Designing a minibinder against an archaeal protein adenylyltransferase

The target is a protein adenylyltransferase from unclassified Candidatus Micrarchaeota, possibly a single domain of it: MDRLASKLAPVFRQFGVTRASIFGSWARGEQKKCSDVDLLAEIPGSLLDVARLELAAEKRLRKSVDVLTYGGIDPLLKNRILGEEVRII

The starting binder has 94 residues: MSEEYEEARREELRELKRAVKVILRRLAAIDPELRRFAREAAAYYEDPDDPDLLDDEVLEELYEILEERREDRFEELLEELEEIYRRYEELLAQ

In silico complex, binder last:
Amino acid sequence: MDRLASKLAPVFRQFGVTRASIFGSWARGEQKKCSDVDLLAEIPGSLLDVARLELAAEKRLRKSVDVLTYGGIDPLLKNRILGEEVRII
Amino acid sequence: MSEEYEEARREELRELKRAVKVILRRLAAIDPELRRFAREAAAYYEDPDDPDLLDDEVLEELYEILEERREDRFEELLEELEEIYRRYEELLAQ
């Protein structure tokens, strides 16, 4: 957890991320080496900015990253995702 | 063309391709009836070094869906898609 937060801190500053968590397998401690990092983030701007955040985070972590915004959570999964999220900023 | 110019161009194309993928994920989250389309459209996602963003037929269908769904969330996605393609067209013209 601390390693993800420290690696991503410069990216979060670059994109104005004010709140971020992980969810999915990394939040549950069930990740494999090749598991995607599911990142939940509050980010200003457009979906192009979300795409840029994903790419920058992947470069820092050397892992695939899927960025979900709080407004973009699938309603069917909202309670699960918010219930399992692990805050990193 | 300098190496710096070509590198920036490739990076912008990579960003635009990723943005289309983000839109497809958002589409699937907004309306369960569109999940199959979003998954099928993502199957046309290509190598970041390929200059194309989406197959023309898939793109046309995506625009029709976004234009025909008169909800604020689809209107926002349409605006985002139009901006992505405007930047893409500018990138190709250089």
């Amino acid at each position: 957890m601390d390693r993800l937060a420290s690696k991503l801190a410069p990216v979060f500053r670059q994109f104005g991320v004010t709140r971020a968590s992980i969810f999915g397998s990394w939040a549950r401690g069930e990740q494999k080496k090749c598991s995607d990092v599911d990142l939940l983030a509050e980010i200003p701007g457009s979906l192009l900015d979300v795409a840029r955040l994903e790419l920058a985070a992947e470069k820092r972590l050397r892992k695939s990253v899927d960025v979900l915004t709080y407004g973009g959570i699938d309603p069917l999964l909202k309670n699960r995702i918010l219930g399992e999220e692990v805050r990193i900023i | 063309m300098s190496e710096e110019y070509e590198e920036a161009r490739r990076e912008e194309l990579r960003e635009l391709k990723r943005a289309v993928k983000v839109i497809l994920r958002r589409l699937a989250a907004i309306d369960p009836e569109l999940r199959r389309f979003a998954r099928e459209a993502a199957a046309y996602y290509e190598d970041p070094d390929d200059p194309d963003l989406l197959d023309d037929e898939v793109l046309e269908e995506l625009y029709e869906i976004l234009e025909e769904r008169r909800e604020d969330r689809f209107e926002e996605l349409l605006e985002e898609l139009e901006e992505i393609y405007r930047r893409y067209e500018e990138l190709l013209a250089q």

The site spans a target helix carrying Leu47, Leu48, Arg52, Glu54, Leu55 and Glu58, a strand around Asp66, and a loop from Thr69 to Asp74. All structures and binding effects here are computed estimates, untested by experiment. Every change is made to the binder, in the running best, which is initially the starting design.

Problem 1. Phe74, in helix 4, has no steady target contact. What follows from changing phenylalanine 74 to arginine?

Solution. Predicted binding is much weaker. Arg74 also makes no steady contact, while binder Arg26 and Arg87 lose their packing. An indirect disturbance of the binder's helices is plausible.

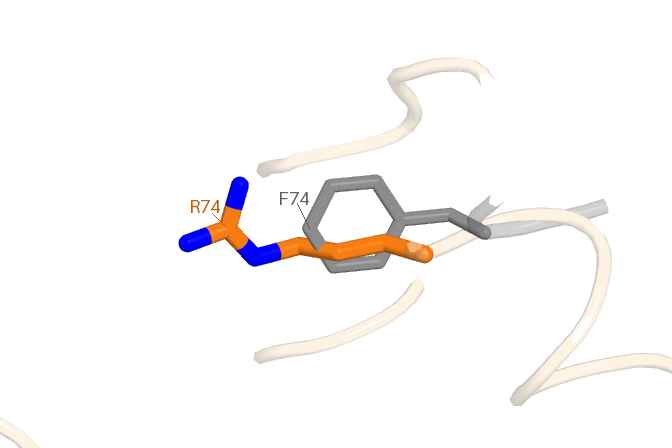
Phenylalanine 74 to arginine, with no target residue near enough to draw; close-ups show old side chains gray, new ones orange and target residues blue. The close-ups each come from a single predicted structure, whose polar contacts are dashed; a bond that most other predictions lack is treated as absent in the text.

Problem 2. In helix 1, Arg14, Glu15 and Arg18 all touch target Leu55. Glu15 forms a salt bridge with target Arg52, and Arg18 with target Glu54 and Glu58. What about arginine 14 to glutamate, glutamate 15 to glutamine and arginine 18 to glutamine?

Solution. The calculation strongly disfavors them. The packing survives, but the salt bridges give way to hydrogen bonds with target Arg52 and Glu54. Lost charge pairing probably contributes.

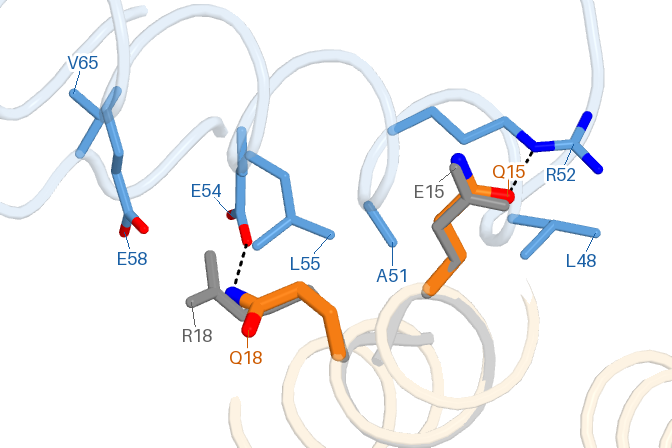
Arginine 18 and glutamate 15 to glutamine, near target Arg52, Glu54 and Glu58.

Problem 3. Val22, in helix 1, rests on target Leu47, Val50 and Ala51. How does valine 22 to alanine fare?

Solution. The modelled interaction gets much weaker. Ala22 reaches only Leu47, probably leaving this hydrophobic patch underfilled.

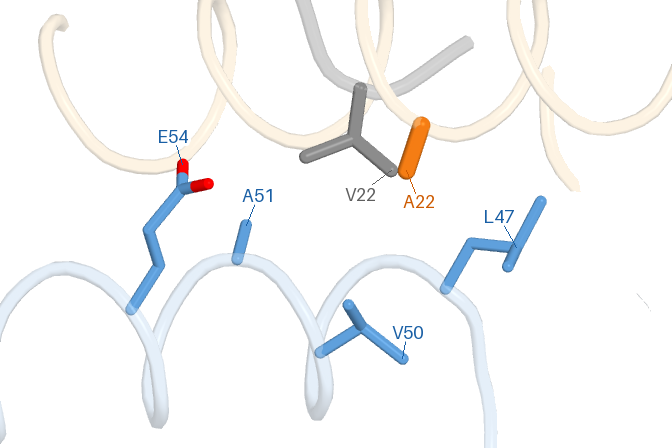
Valine 22 to alanine, beside target Leu47, Val50 and Ala51.

Problem 4. Glu15 pairs with target Arg52, Val22 covers the hydrophobic patch, and Ala29 grazes target Gly72 and Asp74. What comes of glutamate 15 to valine, valine 22 to glutamate and alanine 29 to arginine?

Solution. Together they are expected to reduce affinity. Binder Glu12 takes over the salt bridge, and Arg29 makes little contact. Glu22 lies near target Glu54 and Asp66, where repulsion may add to the cost.

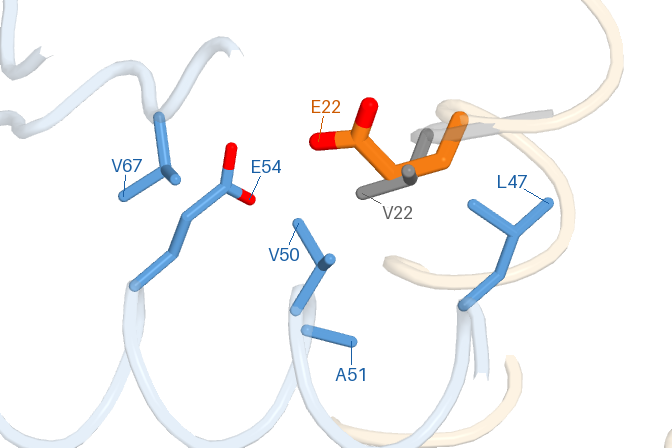
Valine 22 to glutamate, near target Leu47, Val50 and Glu54.

Problem 5. Ala19 sits against target Leu48, while Val22 and, faintly, Ile23 touch target Leu47. What happens with alanine 19 to asparagine, valine 22 to glutamine and isoleucine 23 to histidine?

Solution. Predicted binding is far weaker, with no reliable placement of the binder. Polar groups likely suit this nonpolar surface poorly.

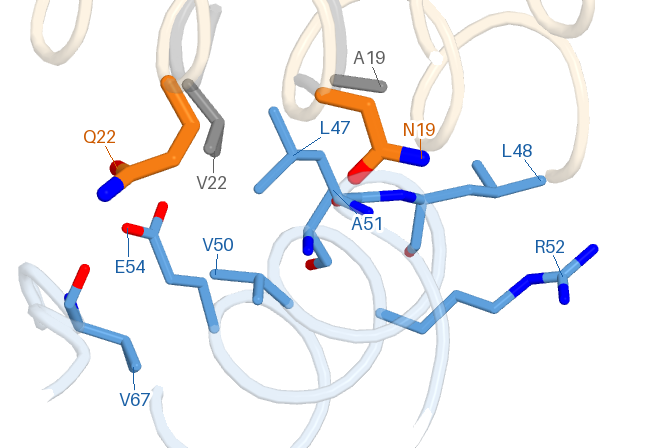
Valine 22 to glutamine and alanine 19 to asparagine, overlaid on the earlier pose near target Leu47 and Leu48.

Problem 6. Arg25 forms salt bridges with target Glu54 and Asp66. Arg35 has no steady partner, and binder Leu77 brushes target Leu47. How do arginine 25 to isoleucine, arginine 35 to leucine and leucine 77 to glycine fare?

Solution. They are heavily disfavored by the calculation, and the pose becomes uncertain. Isoleucine cannot form salt bridges and glycine may loosen helix 4; either could be responsible.

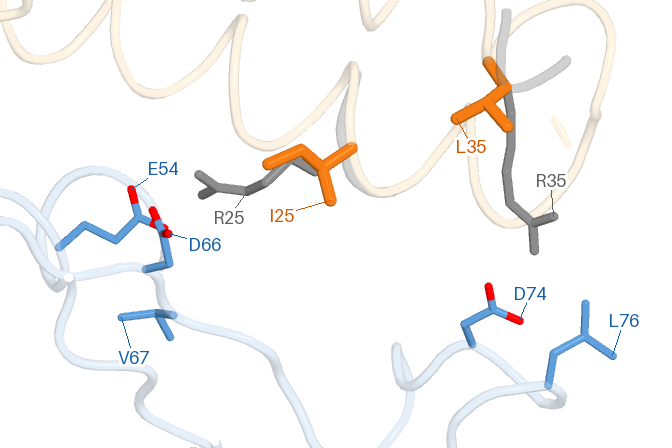
Arginine 25 to isoleucine and arginine 35 to leucine, with target Glu54, Asp66 and Asp74.

Problem 7. Leu16 skims target Leu48, Arg18 bridges target Glu54 and Glu58, and Arg87 lies against Leu48 near target Arg52. What about leucine 16 to glutamate, arginine 18 to tyrosine and arginine 87 to lysine?

Solution. The variant is predicted to bind far more weakly, without a dependable pose. Losing the charge at 18 is one suspect, and adding one beside Leu48 another.

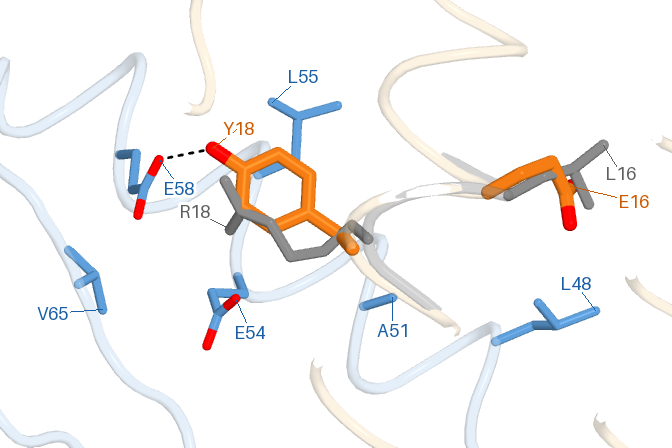
Arginine 18 to tyrosine and leucine 16 to glutamate, near target Leu48, Glu54 and Glu58.

Problem 8. Arg14 touches target Leu55, and Ile23 grazes target Leu47. Glu80, in helix 4, contacts target Ser46 and hydrogen-bonds to the Leu47 backbone. What follows from arginine 14 to tyrosine, isoleucine 23 to valine and glutamate 80 to histidine?

Solution. The modelled interaction gets weaker. Tyr14 and Val23 keep similar contacts, but His80 only leans on Leu47. The missing hydrogen bond may matter.

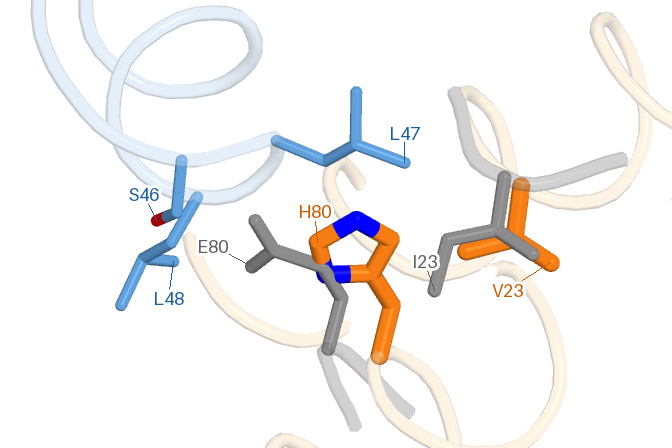
Glutamate 80 to histidine and isoleucine 23 to valine, beside target Ser46 and Leu47.

Problem 9. Ile23 lies at the fringe of target Leu47. What does isoleucine 23 to threonine do alone?

Solution. It is expected to reduce affinity. The contact stays marginal, and binder Arg25 even gains a hydrogen bond to the target's Val67 backbone, so contacts offer no explanation. Perhaps the smaller, polar residue supports the binder's packing less well.

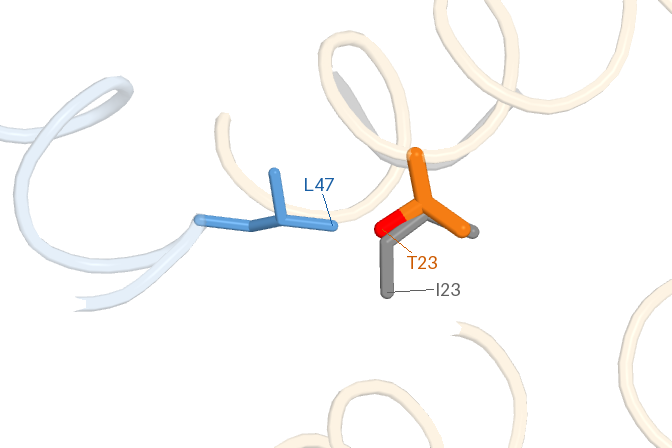
Isoleucine 23 to threonine, near target Leu47.

Problem 10. Arg14 rests on target Leu55, Arg18 pairs with target Glu54 and Glu58, and Arg35 has no steady contact. What about arginine 14 to isoleucine, arginine 18 to histidine and arginine 35 to threonine?

Solution. Predicted binding is much weaker. Ile14 hardly reaches Leu55, and His18 hydrogen-bonds to Glu54 without salt bridges. This again suggests, without isolating it, a need for charge at 18.

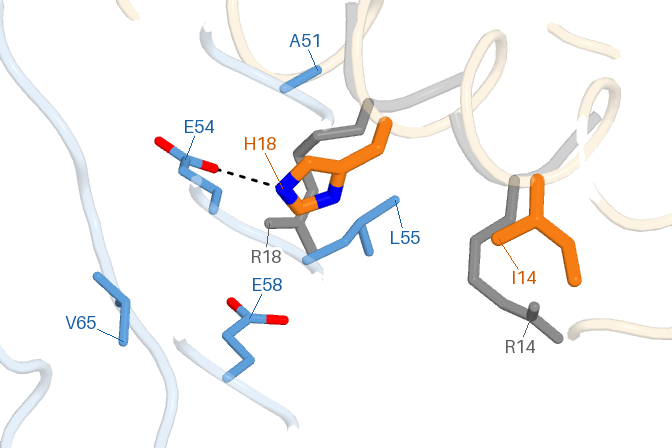
Arginine 18 to histidine and arginine 14 to isoleucine, near target Glu54, Leu55 and Glu58.

Problem 11. Ile23 still only grazes target Leu47. How does isoleucine 23 to leucine compare?

Solution. Predicted binding is about the same, so the running best stands. Leu23 meets Leu47 more fully, and seemingly preserves the nonpolar bulk that threonine lacks.

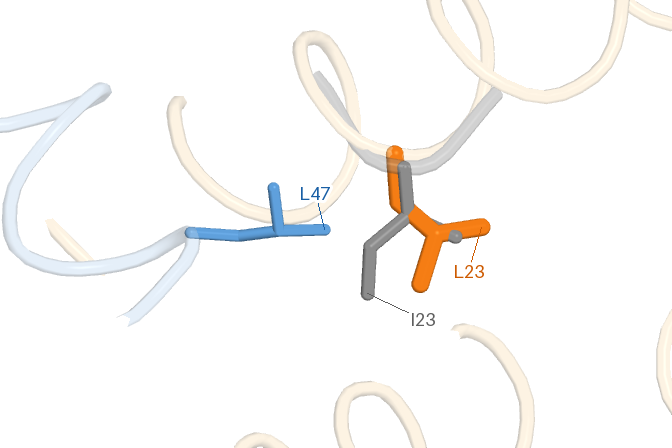
Isoleucine 23 to leucine, beside target Leu47.

Problem 12. Phe37 and Glu64 have no steady target contacts, while Arg87 touches target Leu48 near positively charged Arg52. What comes of phenylalanine 37 to tyrosine, glutamate 64 to arginine and arginine 87 to leucine?

Solution. The calculation is essentially indifferent, and none is kept. Tyr37 and Arg64 find no steady partner. Leu87 removes the like-charge pairing but scarcely reaches Leu48, so the effects may cancel.

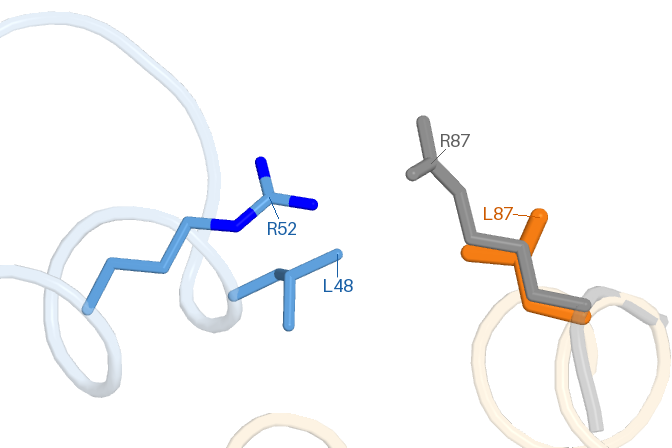
Arginine 87 to leucine, near target Leu48 and Arg52.

Problem 13. Ala29 brushes target Gly72 and Asp74. What does alanine 29 to valine do?

Solution. Expected affinity hardly moves, and alanine stays. Val29 settles against Asp74 while binder Arg26 leaves Gly72, possibly an even trade.

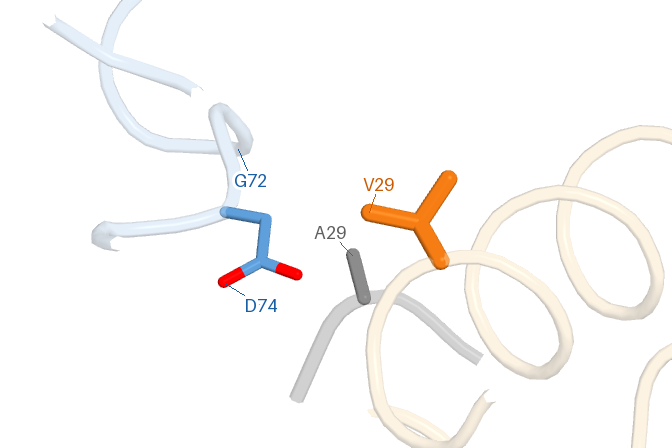
Alanine 29 to valine, beside target Gly72 and Asp74.

Problem 14. Glu80 hydrogen-bonds to the target's Leu47 backbone. What happens with glutamate 80 to leucine?

Solution. The modelled interaction gets far weaker. Leu80 contacts target Leu47 and Leu48 but cannot accept that bond, and binder Ala19, Val22 and Arg26 lose contacts. Glutamate probably caps the start of the target helix, helping position the binder.

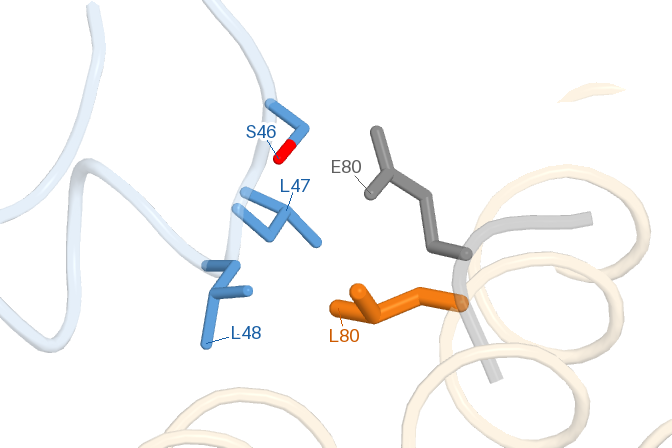
Glutamate 80 to leucine, beside target Ser46, Leu47 and Leu48.

Problem 15. Glu11 skims target Leu55, Val22 covers the hydrophobic patch, and Arg25 bridges target Glu54 and Asp66. What about glutamate 11 to glutamine, valine 22 to alanine and arginine 25 to proline?

Solution. The set is strongly disfavored by the calculation, which finds no trustworthy pose. Ala22 is costly even alone, and proline likely distorts helix 1 besides removing the salt bridges.

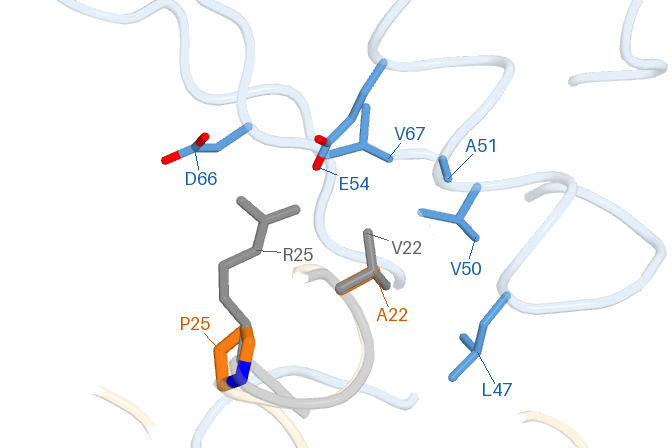
Valine 22 to alanine and arginine 25 to proline, overlaid on the earlier pose near target Val50, Glu54 and Asp66.

Problem 16. Arg18 pairs with target Glu54 and Glu58. How does arginine 18 to lysine fare?

Solution. Predicted binding is weaker. Lys18 keeps the salt bridges, so the contacts leave this unexplained. Arginine's broad guanidinium group may span the carboxylates better.

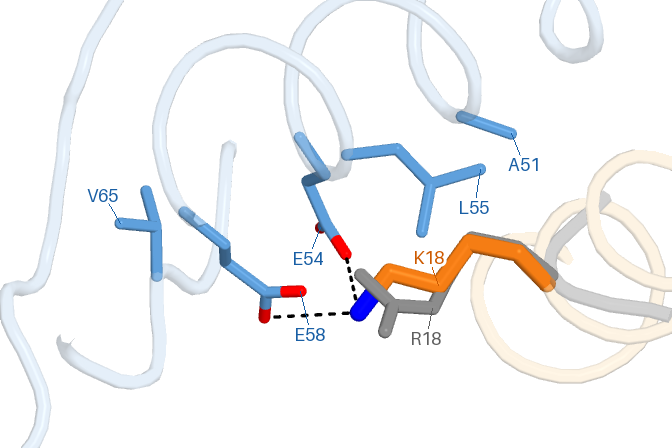
Arginine 18 to lysine, near target Glu54 and Glu58.

Problem 17. Glu11 grazes target Leu55, Arg26 rests on target Gly72, and Arg87 on target Leu48. What follows from glutamate 11 to aspartate, arginine 26 to glycine and arginine 87 to phenylalanine?

Solution. They are expected to reduce affinity greatly, and the binder's placement is doubtful. Glycine may destabilize helix 1, though the changes cannot be separated.

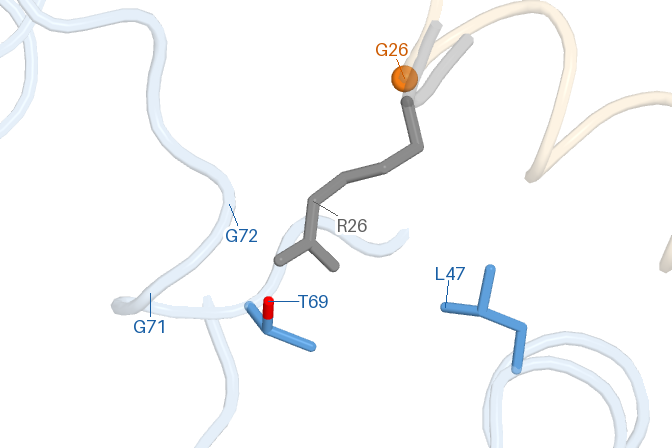
Arginine 26 to glycine, near target Thr69, Gly71 and Gly72.

Problem 18. Arg26 lies against Gly72 in the target loop. What does arginine 26 to glutamate do?

Solution. The variant is predicted to bind more tightly and becomes the running best. Glu26 hydrogen-bonds to the side chain and backbone of target Thr69. Binder Arg25 bonds to the target's Val67 backbone, and Ala29 meets target Leu68 and bonds backbone to backbone with Asp74. An acceptor at 26 apparently seats helix 1 better against the loop.

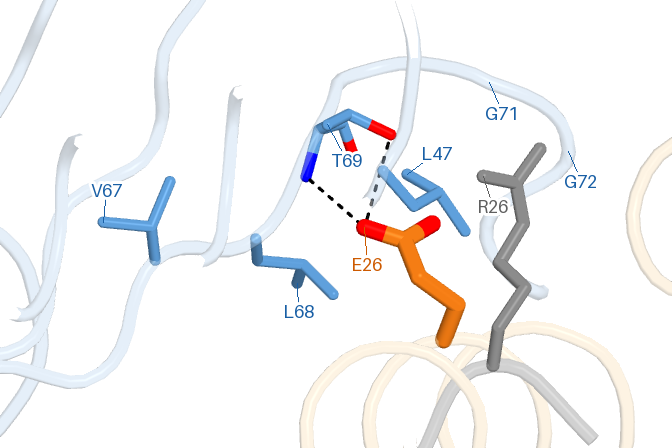
Arginine 26 to glutamate, beside target Leu68, Thr69 and Gly72.

Problem 19. With Glu26 in place, Ile30 brushes target Gly71, Gly72 and Asp74, Asp56 has no steady contact, and Arg87 sits near target Arg52. What about isoleucine 30 to alanine, aspartate 56 to glutamate and arginine 87 to leucine?

Solution. The modelled interaction gets stronger, and all three are carried forward. Ala30 and Leu87 touch the target lightly, and Glu56 has no steady partner. Binder Glu26 now reaches target Leu47, and binder Arg73 meets target Gly72. Less bulk at 30 may admit the loop and Leu87 may ease repulsion, but neither is isolated, and Leu87 brings no net gain in trial 12.

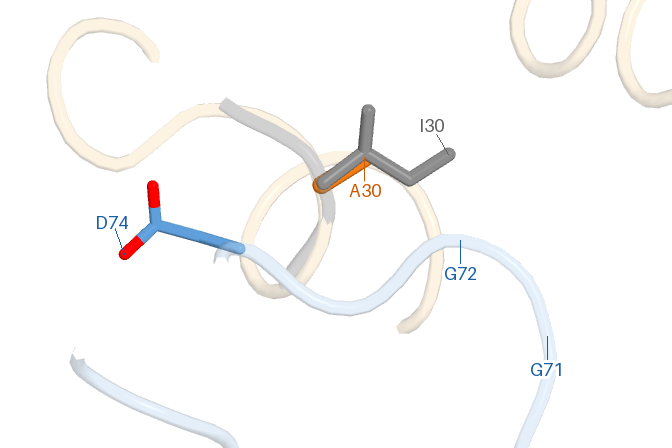
Isoleucine 30 to alanine, near target Gly71, Gly72 and Asp74.

The best design overall carries Glu26, Ala30, Glu56 and Leu87, with a confidently modelled interface and far stronger predicted binding than the start: MSEEYEEARREELRELKRAVKVILRELAAADPELRRFAREAAAYYEDPDDPDLLDEEVLEELYEILEERREDRFEELLEELEEIYRLYEELLAQ

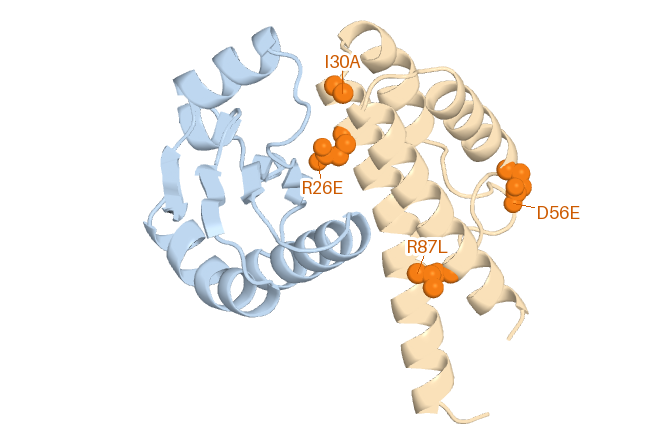
The final complex, target pale blue and binder pale orange, with side chains that differ from the start as orange spheres.

The predictions favor a binder whose first helix lays nonpolar residues on the target's Leu47, Leu48, Val50 and Ala51, with valine at 22, supported by Ala19 and isoleucine or leucine at 23. Around them they favor matched charges: Glu15 facing target Arg52, Arg18 facing Glu54 and Glu58, and Arg25 facing Glu54 and Asp66. They also favor hydrogen-bond acceptors, Glu26 for target Thr69 and Glu80 for the Leu47 backbone, and more tentatively a small residue at 30.

They disfavor shrinking Val22, replacing Glu80 with a hydrophobe, substituting even lysine for Arg18, and charging binder position 74 despite its lack of steady target contact. On evidence from combined changes only, they also disfavor polar groups on the hydrophobic patch and glycine or proline within the contacting helices.